Q: The target is endoribonuclease YbeY from Campylobacterota: MIELDNRTSLNVDEAFLNKIASIFTDKEIELIITSKDEIKEINKEHRNIDAPTDVLSFPYVEMPMSPLGSIVISSAHVEELSRELGHTQDDELALLFIHGLLHLLGFDHEVDTGEMREEEARLIKEFDLPKSLIIRTQG

The starting binder is a nanobody: QLQLVESGGGLVQAGGSLRLSCTASGSTARMGWFRQGPGKEREFVASITWLMGRTYYVDSVKGRFTISRDNAKNTLYLQMNSLKSEDTAVYYCAAESAVGRDGPLHWGKGTRVTVSS

The two are predicted to dock like this:
Amino acid sequence: MIELDNRTSLNVDEAFLNKIASIFTDKEIELIITSKDEIKEINKEHRNIDAPTDVLSFPYVEMPMSPLGSIVISSAHVEELSRELGHTQDDELALLFIHGLLHLLGFDHEVDTGEMREEEARLIKEFDLPKSLIIRTQG
Amino acid sequence: QLQLVESGGGLVQAGGSLRLSCTASGSTARMGWFRQGPGKEREFVASITWLMGRTYYVDSVKGRFTISRDNAKNTLYLQMNSLKSEDTAVYYCAAESAVGRDGPLHWGKGTRVTVSS
């Protein structure tokens, strides 16, 4: 189940995102939707990277009684990319959520042989998201 | 390296209160308290998440202990009320690294709490 902290005016279809998450886990997921500036500060503080980003994931693996983790998504990136690529904001948010969720589950496209990208493409198809999102995840 | 420094332990009568503090030298993803009583294994007490501040407690302390943090001071707290003799232990601050792949928890040196009857 998603615990939403929406610090922006972006509309979030929480029921849809919960539907995606429930395939993989019964654990709680902290989902924070925030500003471009705040996600940059979180990225800097927690990852020592001072750069803009669209999604961050923080798995919680070492303590008992934990949620699966936290996902932080930038509303500004959702809005910009939906306009630039011609997708709805709901579709773009779902893609970023899928990306963050797979990281919480242990996928890592920087060190794998394509497993994360394949899983993203499968979920895009399964949840009837625009096929153009598949091209974006492969690039 | 991440450094965790606990304080606030001491001797207190049953029914009394203590507040423990733990200051971290850097950012963490999740912090918590564990304790180890004499001759016992270390056990989980409470934790709090960094970004949303959600709290988790072992059943034996629910309603009596409150975990909190002050992000500006990088400090974790444990308010312990209605203390019992079975709460006697060394209390350890623990943290998960924000880096994600670092493996085991980071630990403080501990602070002793003794509850007398």

Where do they meet?

A: The site spans target strands carrying acidic E3, E28 and E30 and nonpolar I32 and F58, a helix bearing I42, E45 and H46, and a largely hydrophobic loop from Y60 to P67. Numbering runs sequentially along each chain, not by an antibody scheme. All structures and binding effects here are computed, and confirming them would take experiments.

Q: What happens with L to D at binder position 51, in CDR2, and Y to M at nearby position 56?

A: The pair is predicted to diminish binding sharply, so the start remains the parent sequence. Binder L51 rests against target I32, I42 and F58, and binder Y56 against target M65 and P67. The variant cannot be placed reliably, so its contacts are unknown, but burying a charge in that oily patch is a plausible cost.

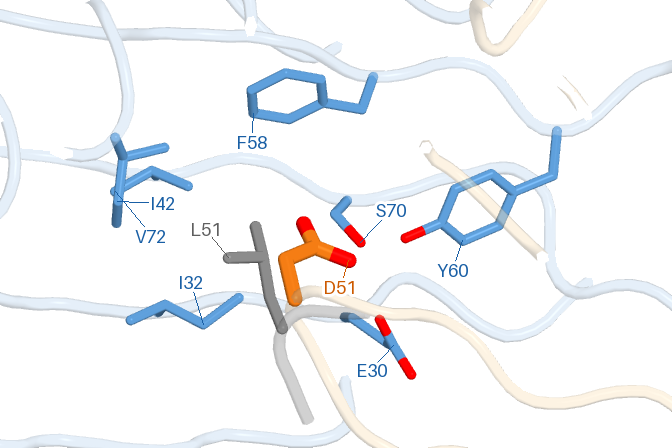
L to D at position 51, overlaid on the earlier pose near target I32, I42 and F58, with the old side chain gray, the new one orange and target residues blue. These views use one predicted model apiece and draw its polar contacts as dashes; the text follows the consensus of the predictions, so the two can differ.

Q: And in CDR1, T to S at position 28 with A to L at position 29?

A: This round is predicted to boost binding, and both mutations enter the parent sequence. Threonine hydrogen-bonds to target H46 through its backbone, while serine both bonds to and lies against that histidine. Alanine only grazes target Y60 and leucine finds no stable partner, though binder S47, V99 and R101 gain contacts. Neither mutation can be credited alone.

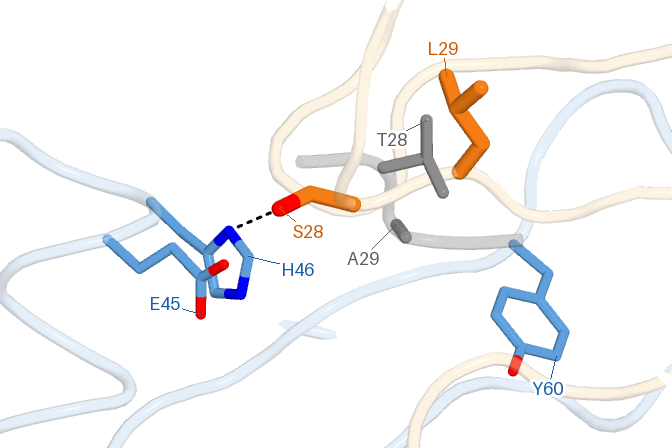
T to S at position 28 and A to L at position 29, with target E45, H46 and Y60.

Q: What about S to R at position 47 and Y to W at position 56, flanking CDR2?

A: They are computed to be highly unfavorable. Arginine keeps serine's contact with target M63 and adds a hydrogen bond to the M65 backbone. Tryptophan still meets target M65 but loses tyrosine's contact with P67 and its hydrogen bond to E28, so the missing hydroxyl may matter.

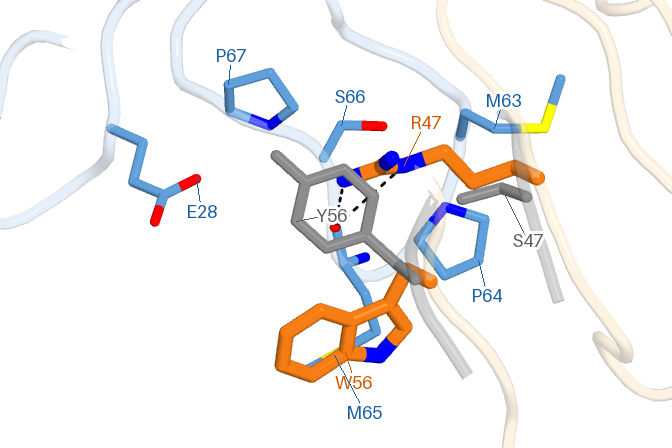
S to R at position 47 and Y to W at position 56, with target E28, M63, M65 and P67.

Q: Within CDR2, how do W to V at position 50 and M to R at position 52 fare?

A: They are predicted to diminish binding. Valine gives up tryptophan's contacts with target H46, F58 and Y60. Arginine stays against target D5 and E30 but loses methionine's contacts with E3 and I32. Acidic surroundings apparently do not guarantee a gain from positive charge.

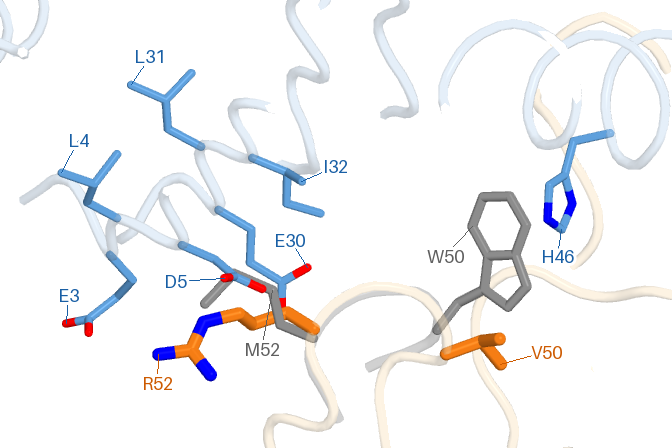
W to V at position 50 and M to R at position 52, with target E3, D5, E30, I32 and H46.

Q: And S to F at position 47 with R to N at position 54?

A: The pair is predicted to be tolerated, without gain, so the parent sequence stands. Phenylalanine meets target M63 as serine does. Asparagine trades arginine's salt bridges with target E3 and E28 for a hydrogen bond to E30, suggesting those bridges are dispensable.

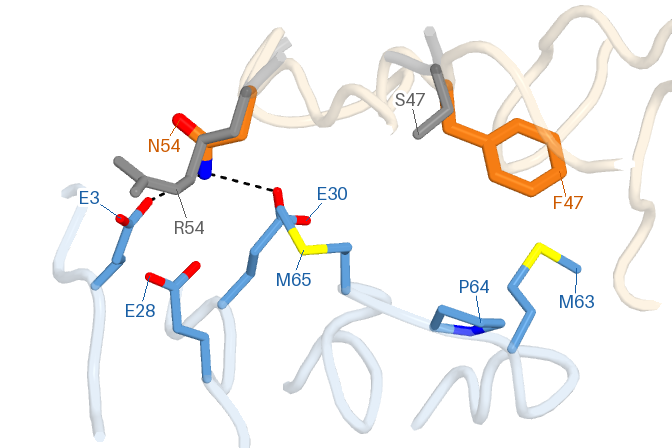
S to F at position 47 and R to N at position 54, with target E3, E28, E30 and M63.

Q: What if W to V at position 50 comes with G to P at position 103, in CDR3?

A: That combination is predicted to be advantageous, and both are kept. Valine again sheds tryptophan's contacts, and proline, replacing a glycine that skims target E62, has no lasting partner. Elsewhere, binder S27 gains a hydrogen bond to target E45, and binder L29 reaches target H46. Proline may stiffen the loop while valine makes room for L29, but the mutated residues' own contacts do not explain the gain.

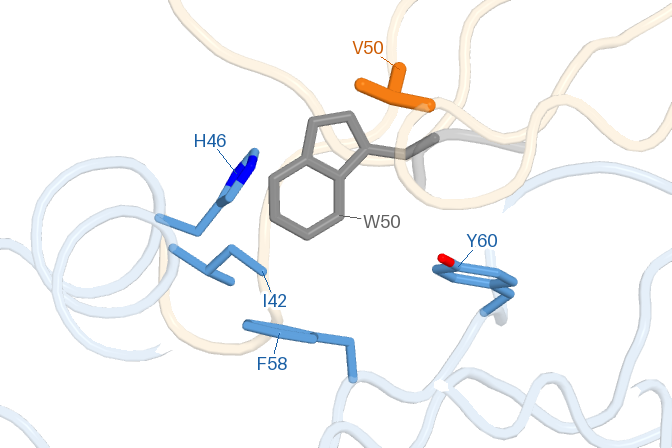
W to V at position 50, with target I42, H46, F58 and Y60.

Q: How about L to G at position 29 and V to E at position 99?

A: These are predicted to be severely damaging. Binder L29 now nestles against target H46, F58 and Y60, and glycine loses all of that. Glutamate gives up valine's contact with target P59 and only brushes target H46 and R47. Lost nonpolar packing at either position could be responsible.

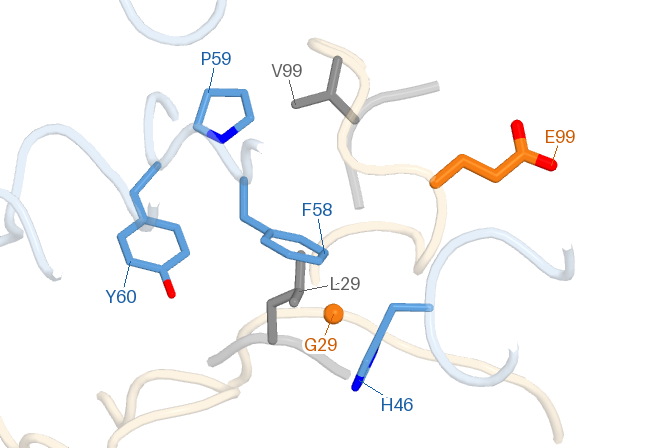
L to G at position 29 and V to E at position 99, with target H46, F58, P59 and Y60.

Q: In CDR3, what of A to Y at position 98 and R to H at position 101?

A: The round is computed to be neutral and is not carried forward. Tyrosine lies against target R47 and F58, where alanine makes little contact, but binder L29 loses target Y60, perhaps offsetting this. Neither residue at binder position 101 engages the target much.

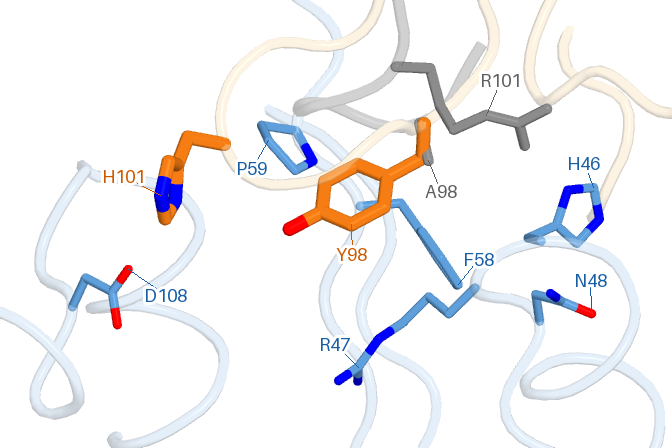
A to Y at position 98 and R to H at position 101, with target H46, R47, N48 and F58.

Q: And R to G at position 54 with A to S at position 95?

A: They are predicted to be tolerated, leaving the parent sequence unchanged. Glycine removes the salt bridges to target E3 and E28, while serine, like alanine, hardly reaches target M63. Salt bridges often yield little once the cost of shedding water is paid, which may apply here.

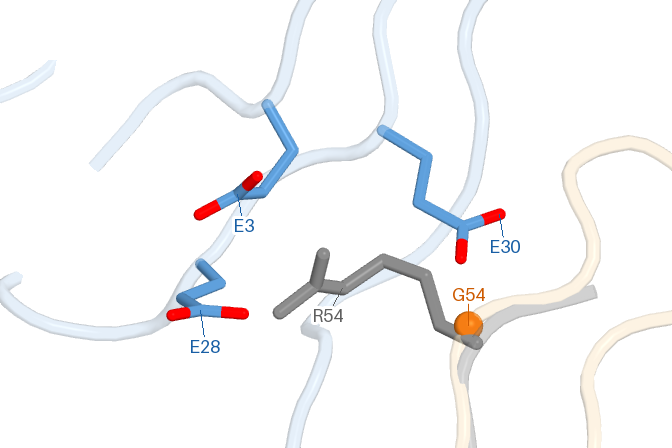
R to G at position 54, with target E3, E28 and E30.

Q: Near the ends of CDR3, what do E to Y at position 96 and L to I at position 105 do?

A: They are computed to be unfavorable. Tyrosine lies along target Y60, V61 and M63 but lacks glutamate's hydrogen bonds to the backbone of V61 and E62, a likely cost. Isoleucine keeps leucine's contact with target M63 and exchanges E62 for V61.

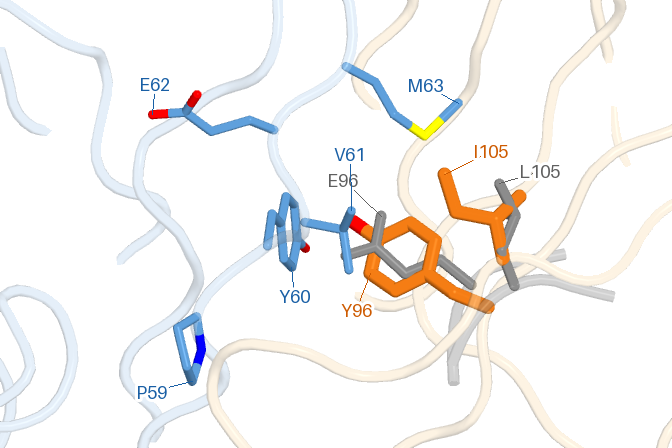
E to Y at position 96 and L to I at position 105, with target Y60, V61, E62 and M63.

Q: What about R to L at position 30 and P to V at position 104?

A: This pair is predicted to boost binding and joins the parent sequence. Arginine hydrogen-bonds to the target backbone from M63 to M65, whereas leucine settles against the Y60 and M63 side chains. Valine loosens proline's contact with target E62, and binder F44 and S47 also pick up target M63. A nonpolar residue may suit this greasy loop better than a charge, although the mutations are not separated.

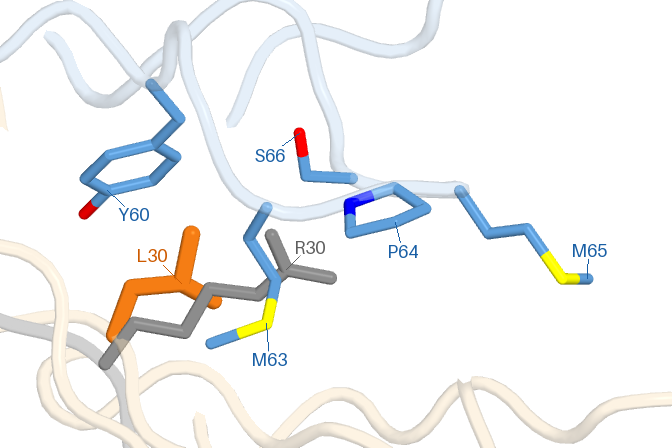
R to L at position 30, with target Y60, M63, P64 and M65.

Q: And S to Y at position 27 with L to W at position 30?

A: Together they are predicted to diminish binding greatly. Tyrosine touches target E45 and H46 but loses serine's hydrogen bond to the E45 backbone. Tryptophan keeps leucine's partners, target Y60 and M63, yet binder F34 and F44 lose target P64. The added bulk may push the loop off the nanobody framework.

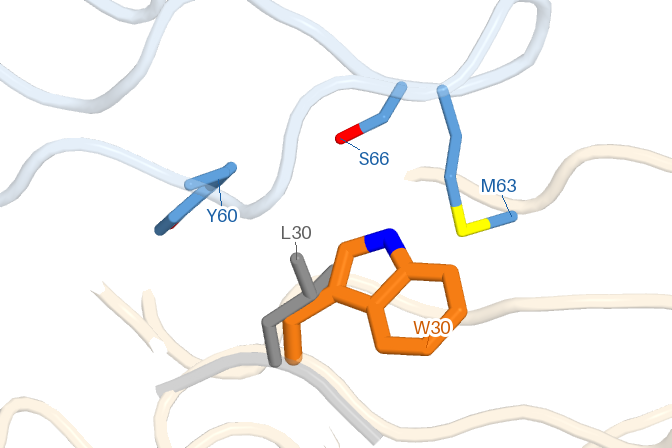
L to W at position 30, with target Y60, M63 and S66.

Q: How do L to G at position 29 and E to N at position 96 fare?

A: They are predicted to be damaging. Glycine makes a backbone hydrogen bond to target Y60 but abandons leucine's packing with H46, F58 and Y60. Asparagine stays beside target Y60 and V61 without glutamate's hydrogen bonds to the backbone from V61 to M63. Either loss could explain the result.

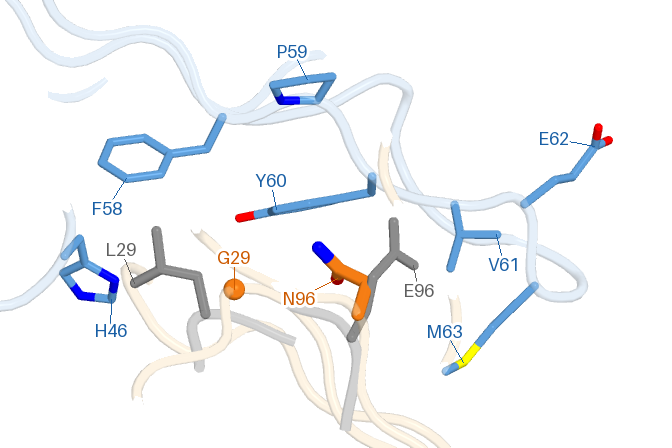
L to G at position 29 and E to N at position 96, with target H46 and F58 through M63.

Q: What about P to A at position 103 and L to A at position 105?

A: Both together are predicted to be tolerated, but are not adopted. At position 103, alanine retains the contact proline now makes with target V61. At position 105, it keeps target E62 and loses M63, so a large side chain seems unnecessary there.

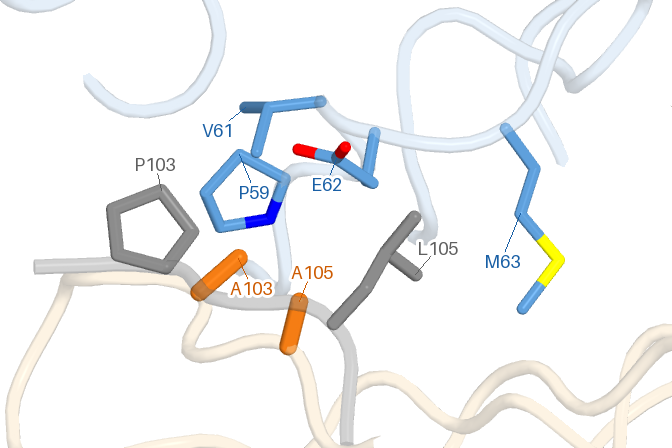
P to A at position 103 and L to A at position 105, with target V61, E62 and M63.

Q: And L to K at position 51 with M to Y at position 52?

A: This round is computed to be strongly unfavorable. Lysine keeps leucine's contact with target I32, loses I42 and brings a positive charge near R7, probably causing repulsion. Tyrosine adds a hydrogen bond to target E3 but forfeits methionine's contact with I32.

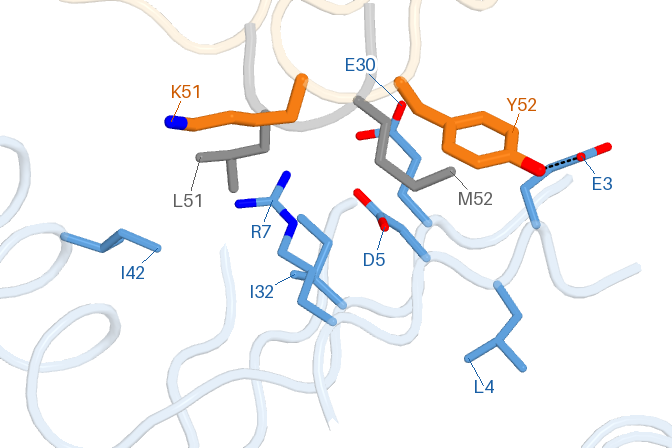
L to K at position 51 and M to Y at position 52, with target E3, R7, I32 and I42.

Q: What follows from L to Q at position 30 and E to W at position 96?

A: They are predicted to diminish binding steeply. Glutamine retains target Y60 but loses M63. Tryptophan touches only target V61, with none of glutamate's bonds to the backbone. Both the polar and the nonpolar hold on this loop appear to suffer.

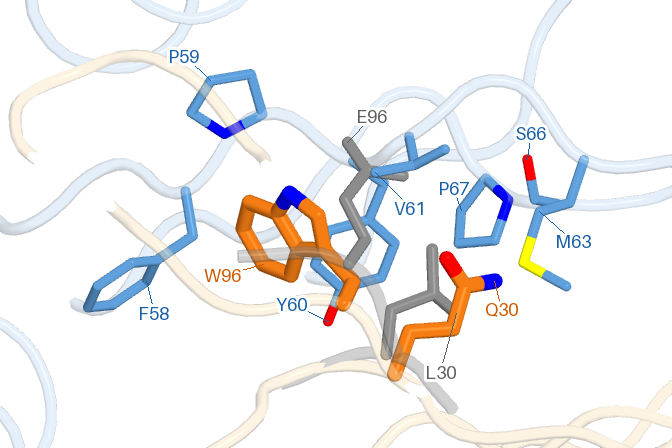
L to Q at position 30 and E to W at position 96, with target Y60, V61 and M63.

Q: And E to D at position 96 with L to R at position 105?

A: The pair is computed to be unfavorable. Aspartate keeps the charge but only touches target V61, perhaps being too short to reach the backbone as glutamate does. Arginine bonds to the target V61 backbone and keeps M63, while losing leucine's contact with E62.

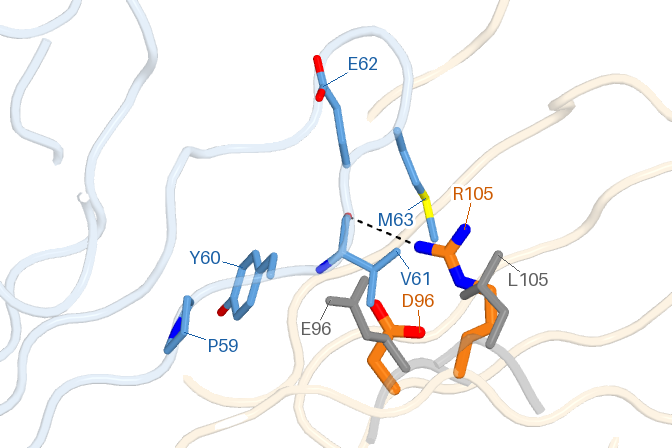
E to D at position 96 and L to R at position 105, with target Y60, V61, E62 and M63.

Q: Which design comes out best overall?

A: It combines T to S at position 28, A to L at 29, R to L at 30, W to V at 50, G to P at 103 and P to V at 104. Together these are predicted to boost binding greatly over the start, with a confidently modelled interface.

Its sequence is: QLQLVESGGGLVQAGGSLRLSCTASGSSLLMGWFRQGPGKEREFVASITVLMGRTYYVDSVKGRFTISRDNAKNTLYLQMNSLKSEDTAVYYCAAESAVGRDPVLHWGKGTRVTVSS

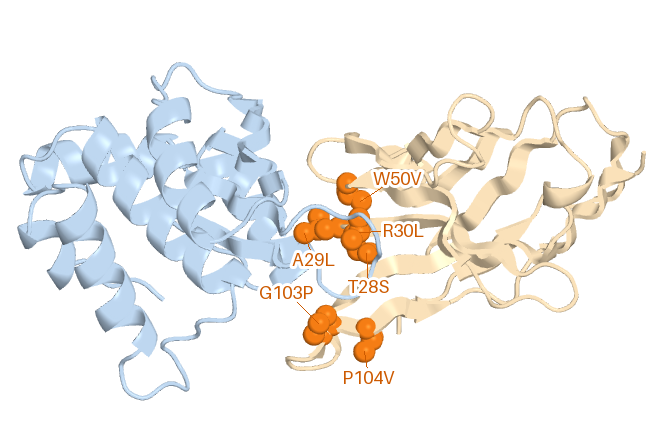
The final complex, with the target pale blue, the binder pale orange and side chains that differ from the start as orange spheres.

Q: So what does this target want from a binder?

A: The predictions favor medium-sized nonpolar side chains on its hydrophobic patches: binder L29 against target H46, F58 and Y60, binder L30 against target Y60 and M63, and binder L51 and M52 around target I32. Binder F34 and F44 cover the target loop near P64.

They also favor precisely placed polar groups: glutamate at binder position 96 to bond with the target backbone from V61 to M63, and tyrosine at 56 to reach target E28 while covering M65 and P67. Binder position 54 looks permissive, and 103 and 105 accept alanine.

Since the mutations come in pairs, individual blame remains an inference. Still, the predictions argue against either charge at binder position 51, glycine at 29, bulky rings at 27 and 30 together, and replacing the glutamate at 96, even with aspartate.